# Nanobody design against a helix-turn-helix protein

The target was a helix-turn-helix protein from Pseudomonadota.

Target sequence: MEITWADRIKALEQRGWSLTEIGRAIGKSPQTVSDIKQGRTKEPGGMAAVQLHHLYATGAKPAGAAA

Starting nanobody, numbered sequentially: EVQLVESGGGLVQAGGSLRLFCAASGFTSGIYLDAWLRQAPGKRREWVADITRDGSAAYADSVKDRFTISRDNAKNTVSLQMNSLKPEDTAIYFCARPVVPDDFGALLRGEFRDYWGQGTQVTVSS

Structure prediction before any mutation:
Amino acid sequence: MEITWADRIKALEQRGWSLTEIGRAIGKSPQTVSDIKQGRTKEPGGMAAVQLHHLYATGAKPAGAAA
Amino acid sequence: EVQLVESGGGLVQAGGSLRLFCAASGFTSGIYLDAWLRQAPGKRREWVADITRDGSAAYADSVKDRFTISRDNAKNTVSLQMNSLKPEDTAIYFCARPVVPDDFGALLRGEFRDYWGQGTQVTVSS
């Protein structure tokens, strides 16, 4: 039982992250992030998956979301 | 080890309201947030909402403005207020606690420690 990578990306977007910002944080292009979000590609490779999980589970906000 | 137990599910008419609770017992080592997911018969489990320990919430588009997630850190509980319920909200609702583990070796190996409740049924009749 697990939360999908697509849903983690959706949750980050709802917290104000762009696909470009997510990509920068996990070392992937915005295209790759979009492909994961839409289910066109499999899970992020190795370290990118670790970074995406960390980003999601800590509730991190993008720098531009600060009030 | 933390245990999560959902409650508050039931049968309700369309347009009605329900409040779900997730009671956490025990200590969670690491950084975490709490999430609600749901699974309708024959469908994939989908993310509904989550909340950080400091109270920052996010919602799936399908429930935005109808559902409110909240937490009480003193009671170690998370709740989901569900208003304006629709038949398509019928599902088993699960609470989950995704965790960044304190063990750095486990983190690097991708051994994420997520805790899950057993689920509570919500049925919305037309």

Every structure here was predicted, and every binding outcome was inferred from those models rather than measured.

## T52Q, S56E, A58W and G110R

Together, T52Q, S56E, A58W and G110R left predicted binding about level with the starting design, which remained the parent. In CDR2, Gln52 settled against target Gly59, Glu56 traded a backbone hydrogen bond with target Arg15 for a salt bridge to Lys61, and Trp58 spread across target Gln14, Arg15 and Lys61. In CDR3, Arg110 paired with target Glu43. These added contacts brought no net benefit.

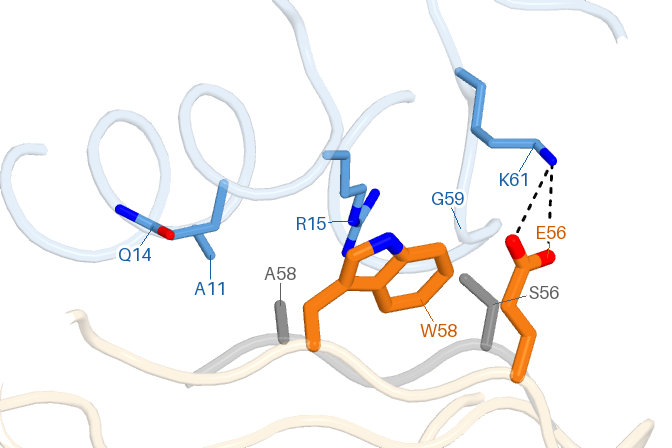
A58W and S56E near target Gln14, Arg15 and Lys61, with old side chains gray, new ones orange and target residues blue. In every panel, a dashed line is a polar contact in that particular model; a bond that most other predictions lack is treated as absent in the text.

## Y59L

The CDR2 change Y59L was computed to be neutral and was not kept. Tyrosine and leucine both only grazed target Gln14, and losing the hydrogen bond from binder Lys64 to that glutamine had no evident cost.

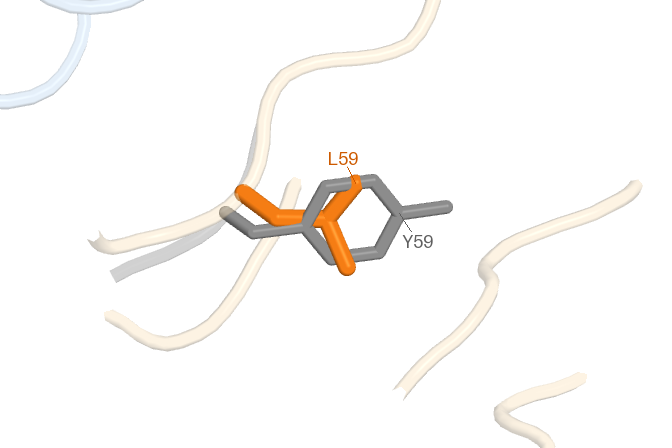
Y59L, with no target residue close enough to show.

## T52E

For T52E, the predicted effect was negative, and the parent stayed. The CDR2 threonine had only skimmed target Arg15 and Gly59, whereas glutamate formed a salt bridge with Arg15. The contacts did not explain the loss, though binder Asp50 already paired with that arginine, and another carboxylate may not have repaid the cost of shedding its water.

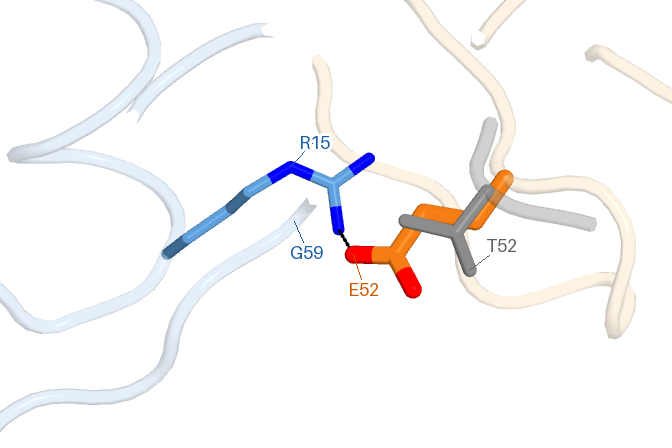
T52E beside target Arg15 and Gly59.

## Y59D

Y59D made no appreciable difference to predicted binding and was set aside. Aspartate, like tyrosine, hardly reached target Gln14, suggesting that this side chain contributed little.

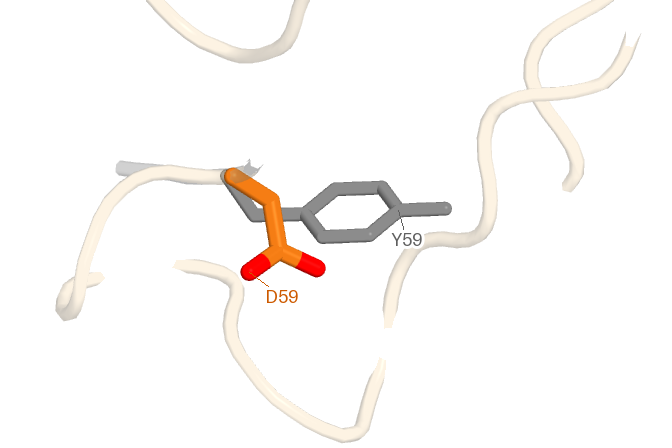
Y59D, with no target residue within drawing range.

## Y32H and E111P

The candidate carrying Y32H and E111P was computed to be on a par with the parent and did not replace it. CDR1 position 32 went from brushing target Ala57 to resting on Thr58. Neither glutamate nor proline at CDR3 position 111 held a steady target contact.

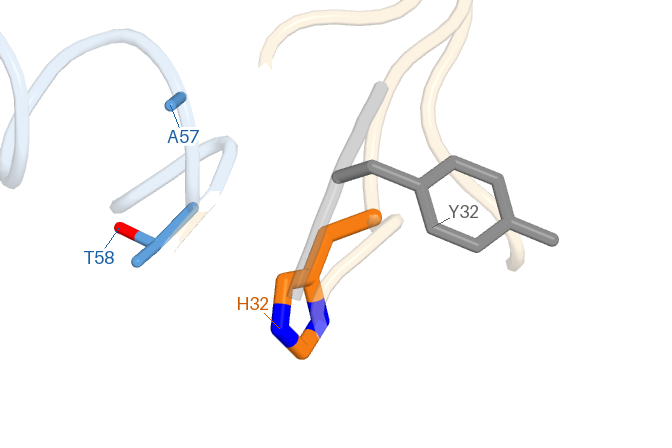
Y32H beside target Ala57 and Thr58.

## I31Y and L107F

Predicted binding was stronger with I31Y and L107F, and this candidate became the parent. In CDR3, Leu107 had lain against target Val50, and the larger phenylalanine also reached His54. In CDR1, Tyr31 gave up isoleucine's contact with target Thr58, which binder Tyr32 took over. Broader aromatic packing on the target helix was a plausible cause, but neither change was tested alone.

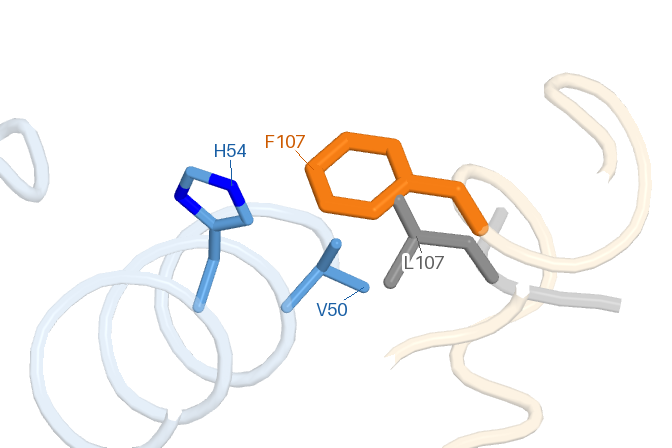
L107F beside target Val50 and His54.

## Y32H, S56R, E111P and D114E

Combining Y32H, S56R, E111P and D114E gave a predicted gain, and all were carried forward. Ser56 had scarcely met target Lys61; arginine lay against it despite their like charges and hydrogen-bonded to the backbone of target Gly59. In CDR3, Glu114 kept aspartate's hydrogen bond to the target Ile3 backbone and added packing there, but lost the salt bridge to target Arg8.

Binder His32 retained contact with target Thr58, while Pro111 had no stable partner. That pair had been neutral earlier, which pointed toward S56R or D114E, although the parent had since changed.

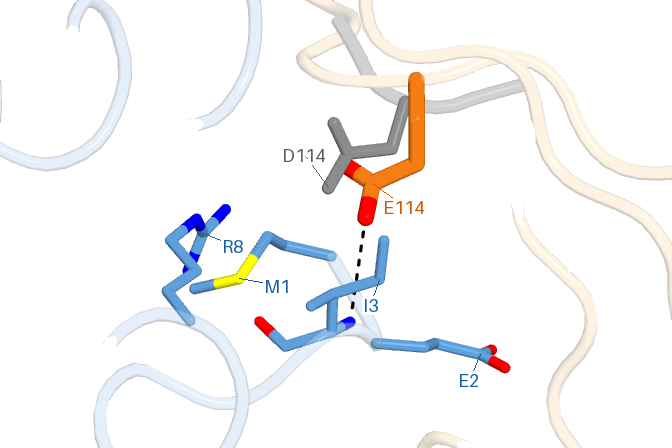
D114E near target Met1, Glu2, Ile3 and Arg8.

## L33K and R113K

L33K with R113K produced a large predicted loss and was dropped. CDR1 Leu33 had packed against target Tyr56 and Ala57. Lysine preserved that packing and hydrogen-bonded to the Tyr56 backbone, but brought a positive charge close to target Arg15. Binder position 113 was peripheral before and after, so repulsion or partial charge burial at position 33 seemed the likelier cause.

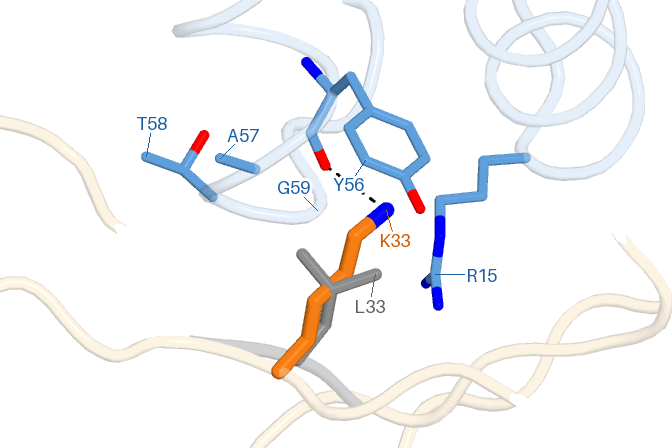
L33K among target Arg15, Tyr56 and Ala57.

## G110A

G110A was computed to be favorable and joined the parent. Neither residue at this CDR3 position steadily touched the target, so alanine may have helped by restricting the loop's flexibility. Elsewhere, binder Asp50 gained a backbone hydrogen bond with target Arg15 and packing against Tyr56. Framework Trp47 gained contact with target Ile3 but lost Gln14 and its backbone hydrogen bond with Asp7.

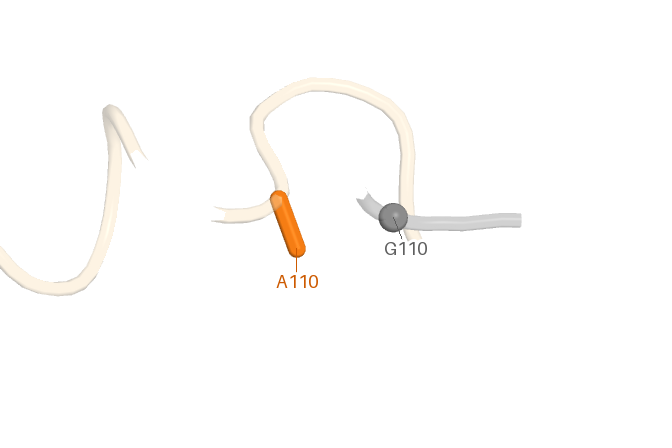
G110A, with no target residue near enough to appear.

## L33I, A58V, F107R and R113Y

The predicted effect of L33I, A58V, F107R and R113Y was negative, so none was retained. Binder Ile33 still met target Tyr56, while Val58 kept target Gln14 but exchanged Ala11 for Arg15. Binder Arg107 hydrogen-bonded to target His54 but lacked phenylalanine's packing on His53, which binder Tyr113 only brushed. Losing the ring at position 107 may have mattered, but the effects could not be separated.

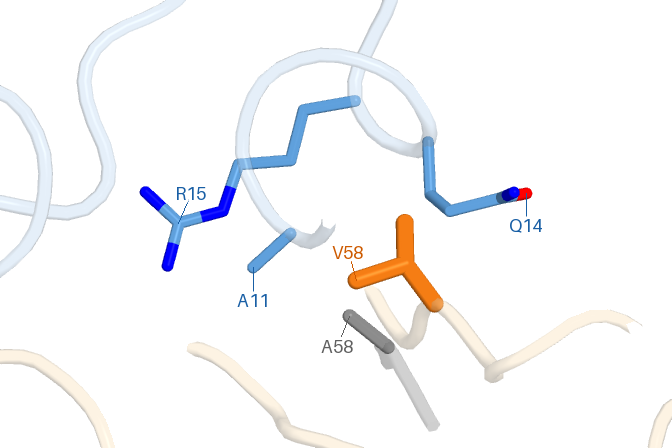
A58V beside target Ala11, Gln14 and Arg15.

## Y59L

On the updated parent, Y59L left predicted binding essentially unchanged and was not adopted. Both residues made a backbone hydrogen bond with target Gln14, an interaction that did not need the tyrosine ring.

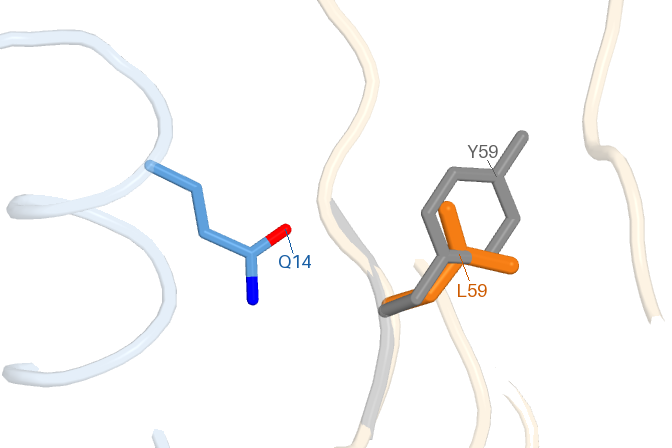
Y59L beside target Gln14.

## P98I and F104L

With P98I and F104L in CDR3, predicted binding was much weaker, and the parent stood. Pro98 had rested on target Ala57, whereas isoleucine met His53. Leu104 failed to maintain phenylalanine's contact with target His54. The salt bridge between framework Arg45 and target Glu2 also disappeared, suggesting a disturbance beyond the loop.

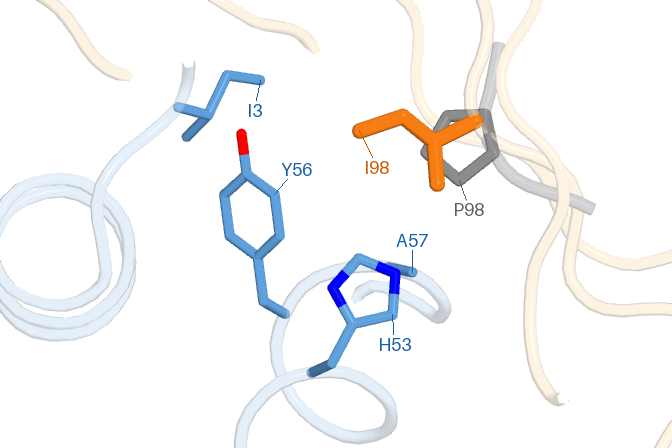
P98I among target Ile3, His53, Tyr56 and Ala57.

## R113G

R113G was computed to be unfavorable and was discarded. Neither residue made a lasting target contact, so the interface offered no direct explanation. Glycine may have loosened CDR3 next to Phe112, one of the binder's packing residues.

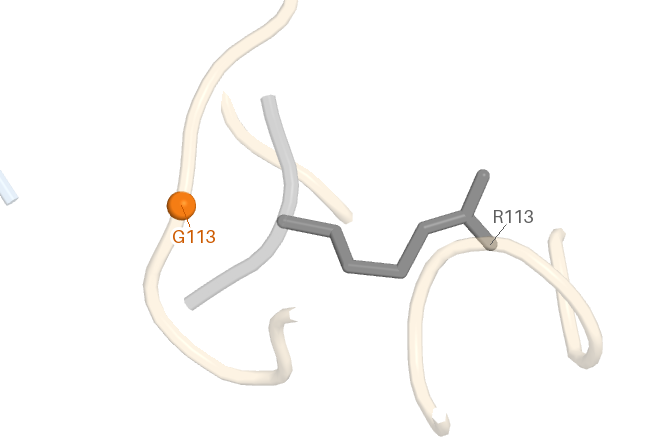
R113G, with the old binder laid onto the new pose and no target residue close enough to draw.

## D54E, A57V, A58T and P98E

The changes D54E, A57V, A58T and P98E had a strongly negative predicted effect and were rejected. The candidate could not be placed reliably on the target, leaving its contacts unknown. In the parent, Asp54 had paired with target Lys61, and binder Ala57 had only grazed the surface. Binder Ala58 had met target Ala11 and Gln14, and Pro98 target Ala57. A charge at that last, nonpolar contact was one possible cause.

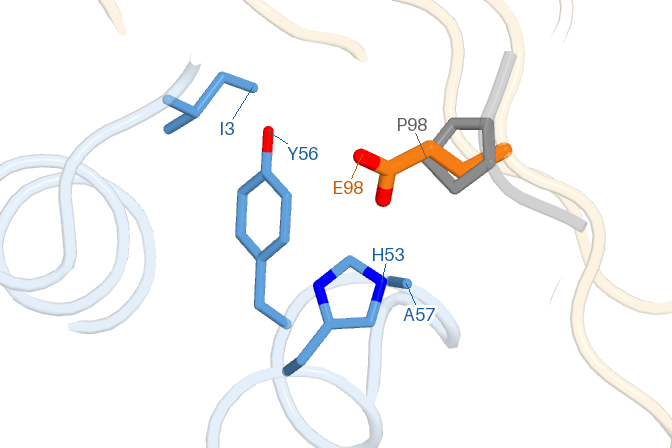
P98E laid onto the parent's pose, near target Ile3, His53, Tyr56 and Ala57.

## P98I

Alone, P98I gave a predicted loss and was not kept. Its contact again moved from target Ala57 to His53, and binder His32 lost target Thr58. Proline's compact, rigid ring may have set the shape of the CDR3 base. The loss was smaller than with F104L included, implying that Phe104 also contributed.

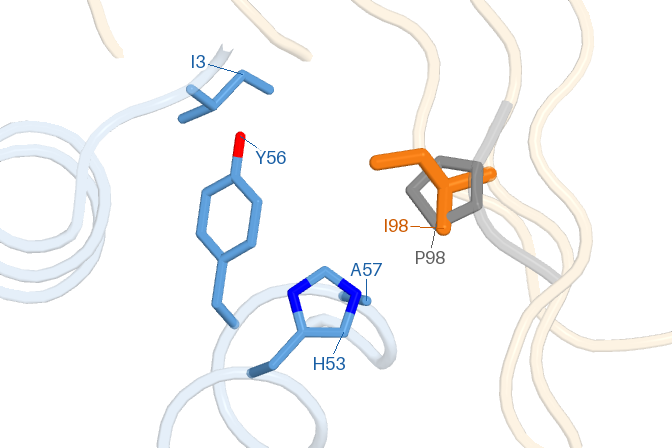
P98I near target Ile3, His53, Tyr56 and Ala57.

## R56S

The reversion R56S made predicted binding weaker, so arginine stayed. Serine hydrogen-bonded to target Arg15 and removed a positive charge from beside Arg15 and Lys61, but it no longer reached the target's Gly59 backbone or Lys61. Arginine's reach apparently outweighed the repulsion, supporting a role for S56R in the earlier gain.

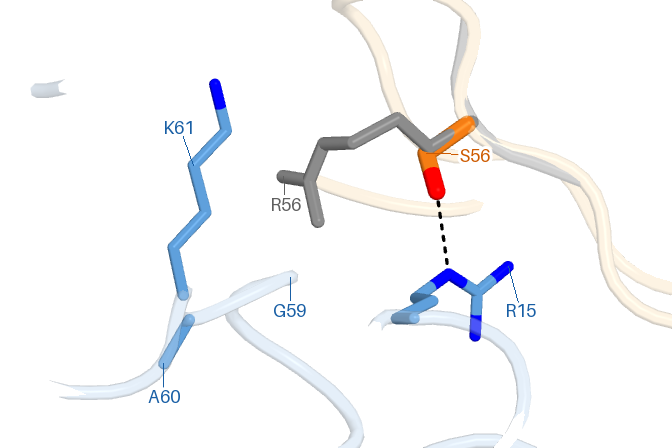
R56S near target Arg15, Gly59 and Lys61.

## L108D

L108D was computed to be unfavorable, leaving the parent in place. CDR3 Leu108 had lain against target Met47, while aspartate found no steady partner. Neighboring binder Phe107 also lost target His53 and His54. A short, charged side chain probably suited this hydrophobic patch poorly.

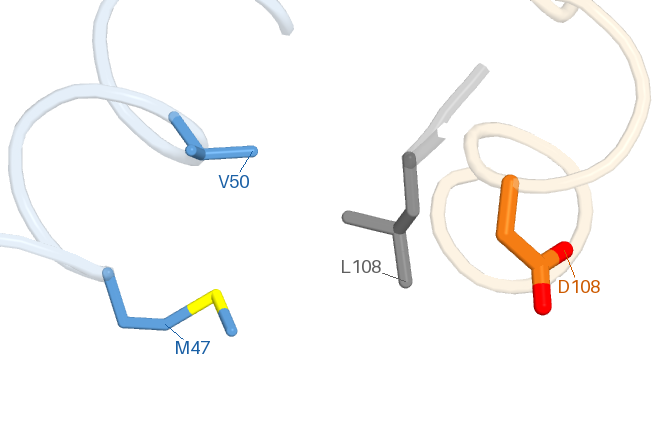
L108D near target Met47 and Val50.

## L33Q, A58D, Y59S and P98M

For L33Q, A58D, Y59S and P98M, the predicted loss was large, and the candidate was dropped. No dependable pose emerged from which to read contacts. The changes made the binder more polar where it had packed against target Tyr56, Ala11 and Gln14, and removed Pro98. Given the earlier tolerance at position 59, Y59S seemed the least likely cause.

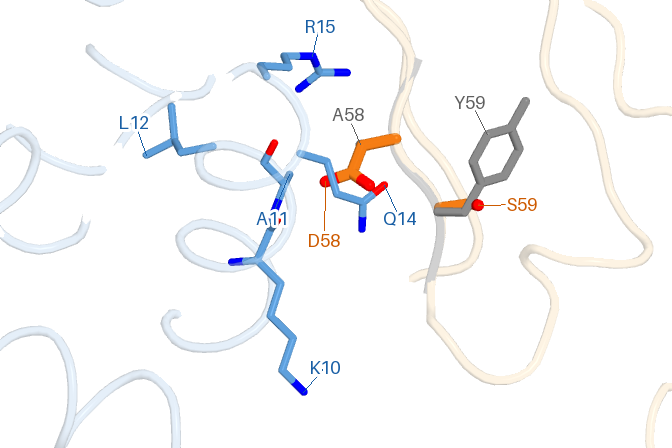
A58D and Y59S laid onto the parent's pose, near target Ala11, Gln14 and Arg15.

## I31Y, Y32H, S56R, L107F, G110A, E111P and D114E

The best design carried these changes, and its predicted binding was far stronger than that of the starting nanobody, with a confidently modelled interface.

Final sequence: EVQLVESGGGLVQAGGSLRLFCAASGFTSGYHLDAWLRQAPGKRREWVADITRDGRAAYADSVKDRFTISRDNAKNTVSLQMNSLKPEDTAIYFCARPVVPDDFGAFLRAPFREYWGQGTQVTVSS

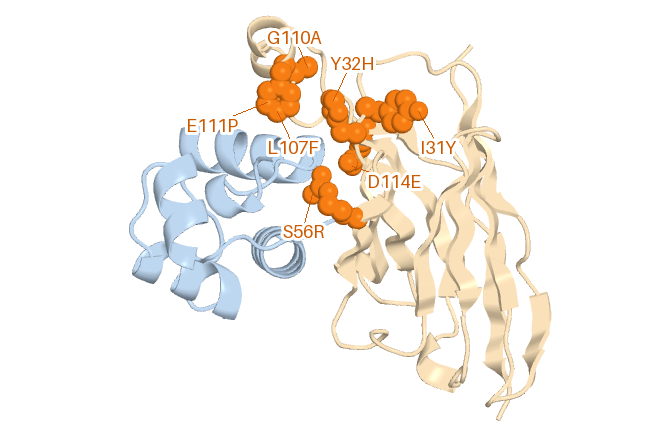
The final complex, with the target pale blue, the binder pale orange and the changed side chains as orange spheres.

## What the predictions favored

The predictions favored aromatic and nonpolar CDR3 side chains along the target's helical surface: Phe104 on target His54, Phe107 on His53 and His54, Leu108 on Met47, and the unvaried Phe112 on Trp5, Val50 and His53. Loop shape also seemed to count, with proline preferred at binder position 98, and Ala110 and Arg113 each preferred over glycine.

Around target Arg15 and Tyr56, the favored binder kept nonpolar Leu33 and acidic Asp50. Its long Arg56 reached the target Gly59 backbone, and Asp54 paired with target Lys61. Framework Leu37, Arg45 and Trp47 covered the target's N-terminal region, though, like Asp50, they were never varied. Binder position 59 tolerated quite different side chains.

The predictions argued against acids at binder positions 52 and 108 and, less certainly because the changes came in groups, against polar or charged residues at 33 and 98. A new salt bridge was not enough to ensure a predicted gain; preserving nonpolar packing and CDR3 shape appeared to be the better guide.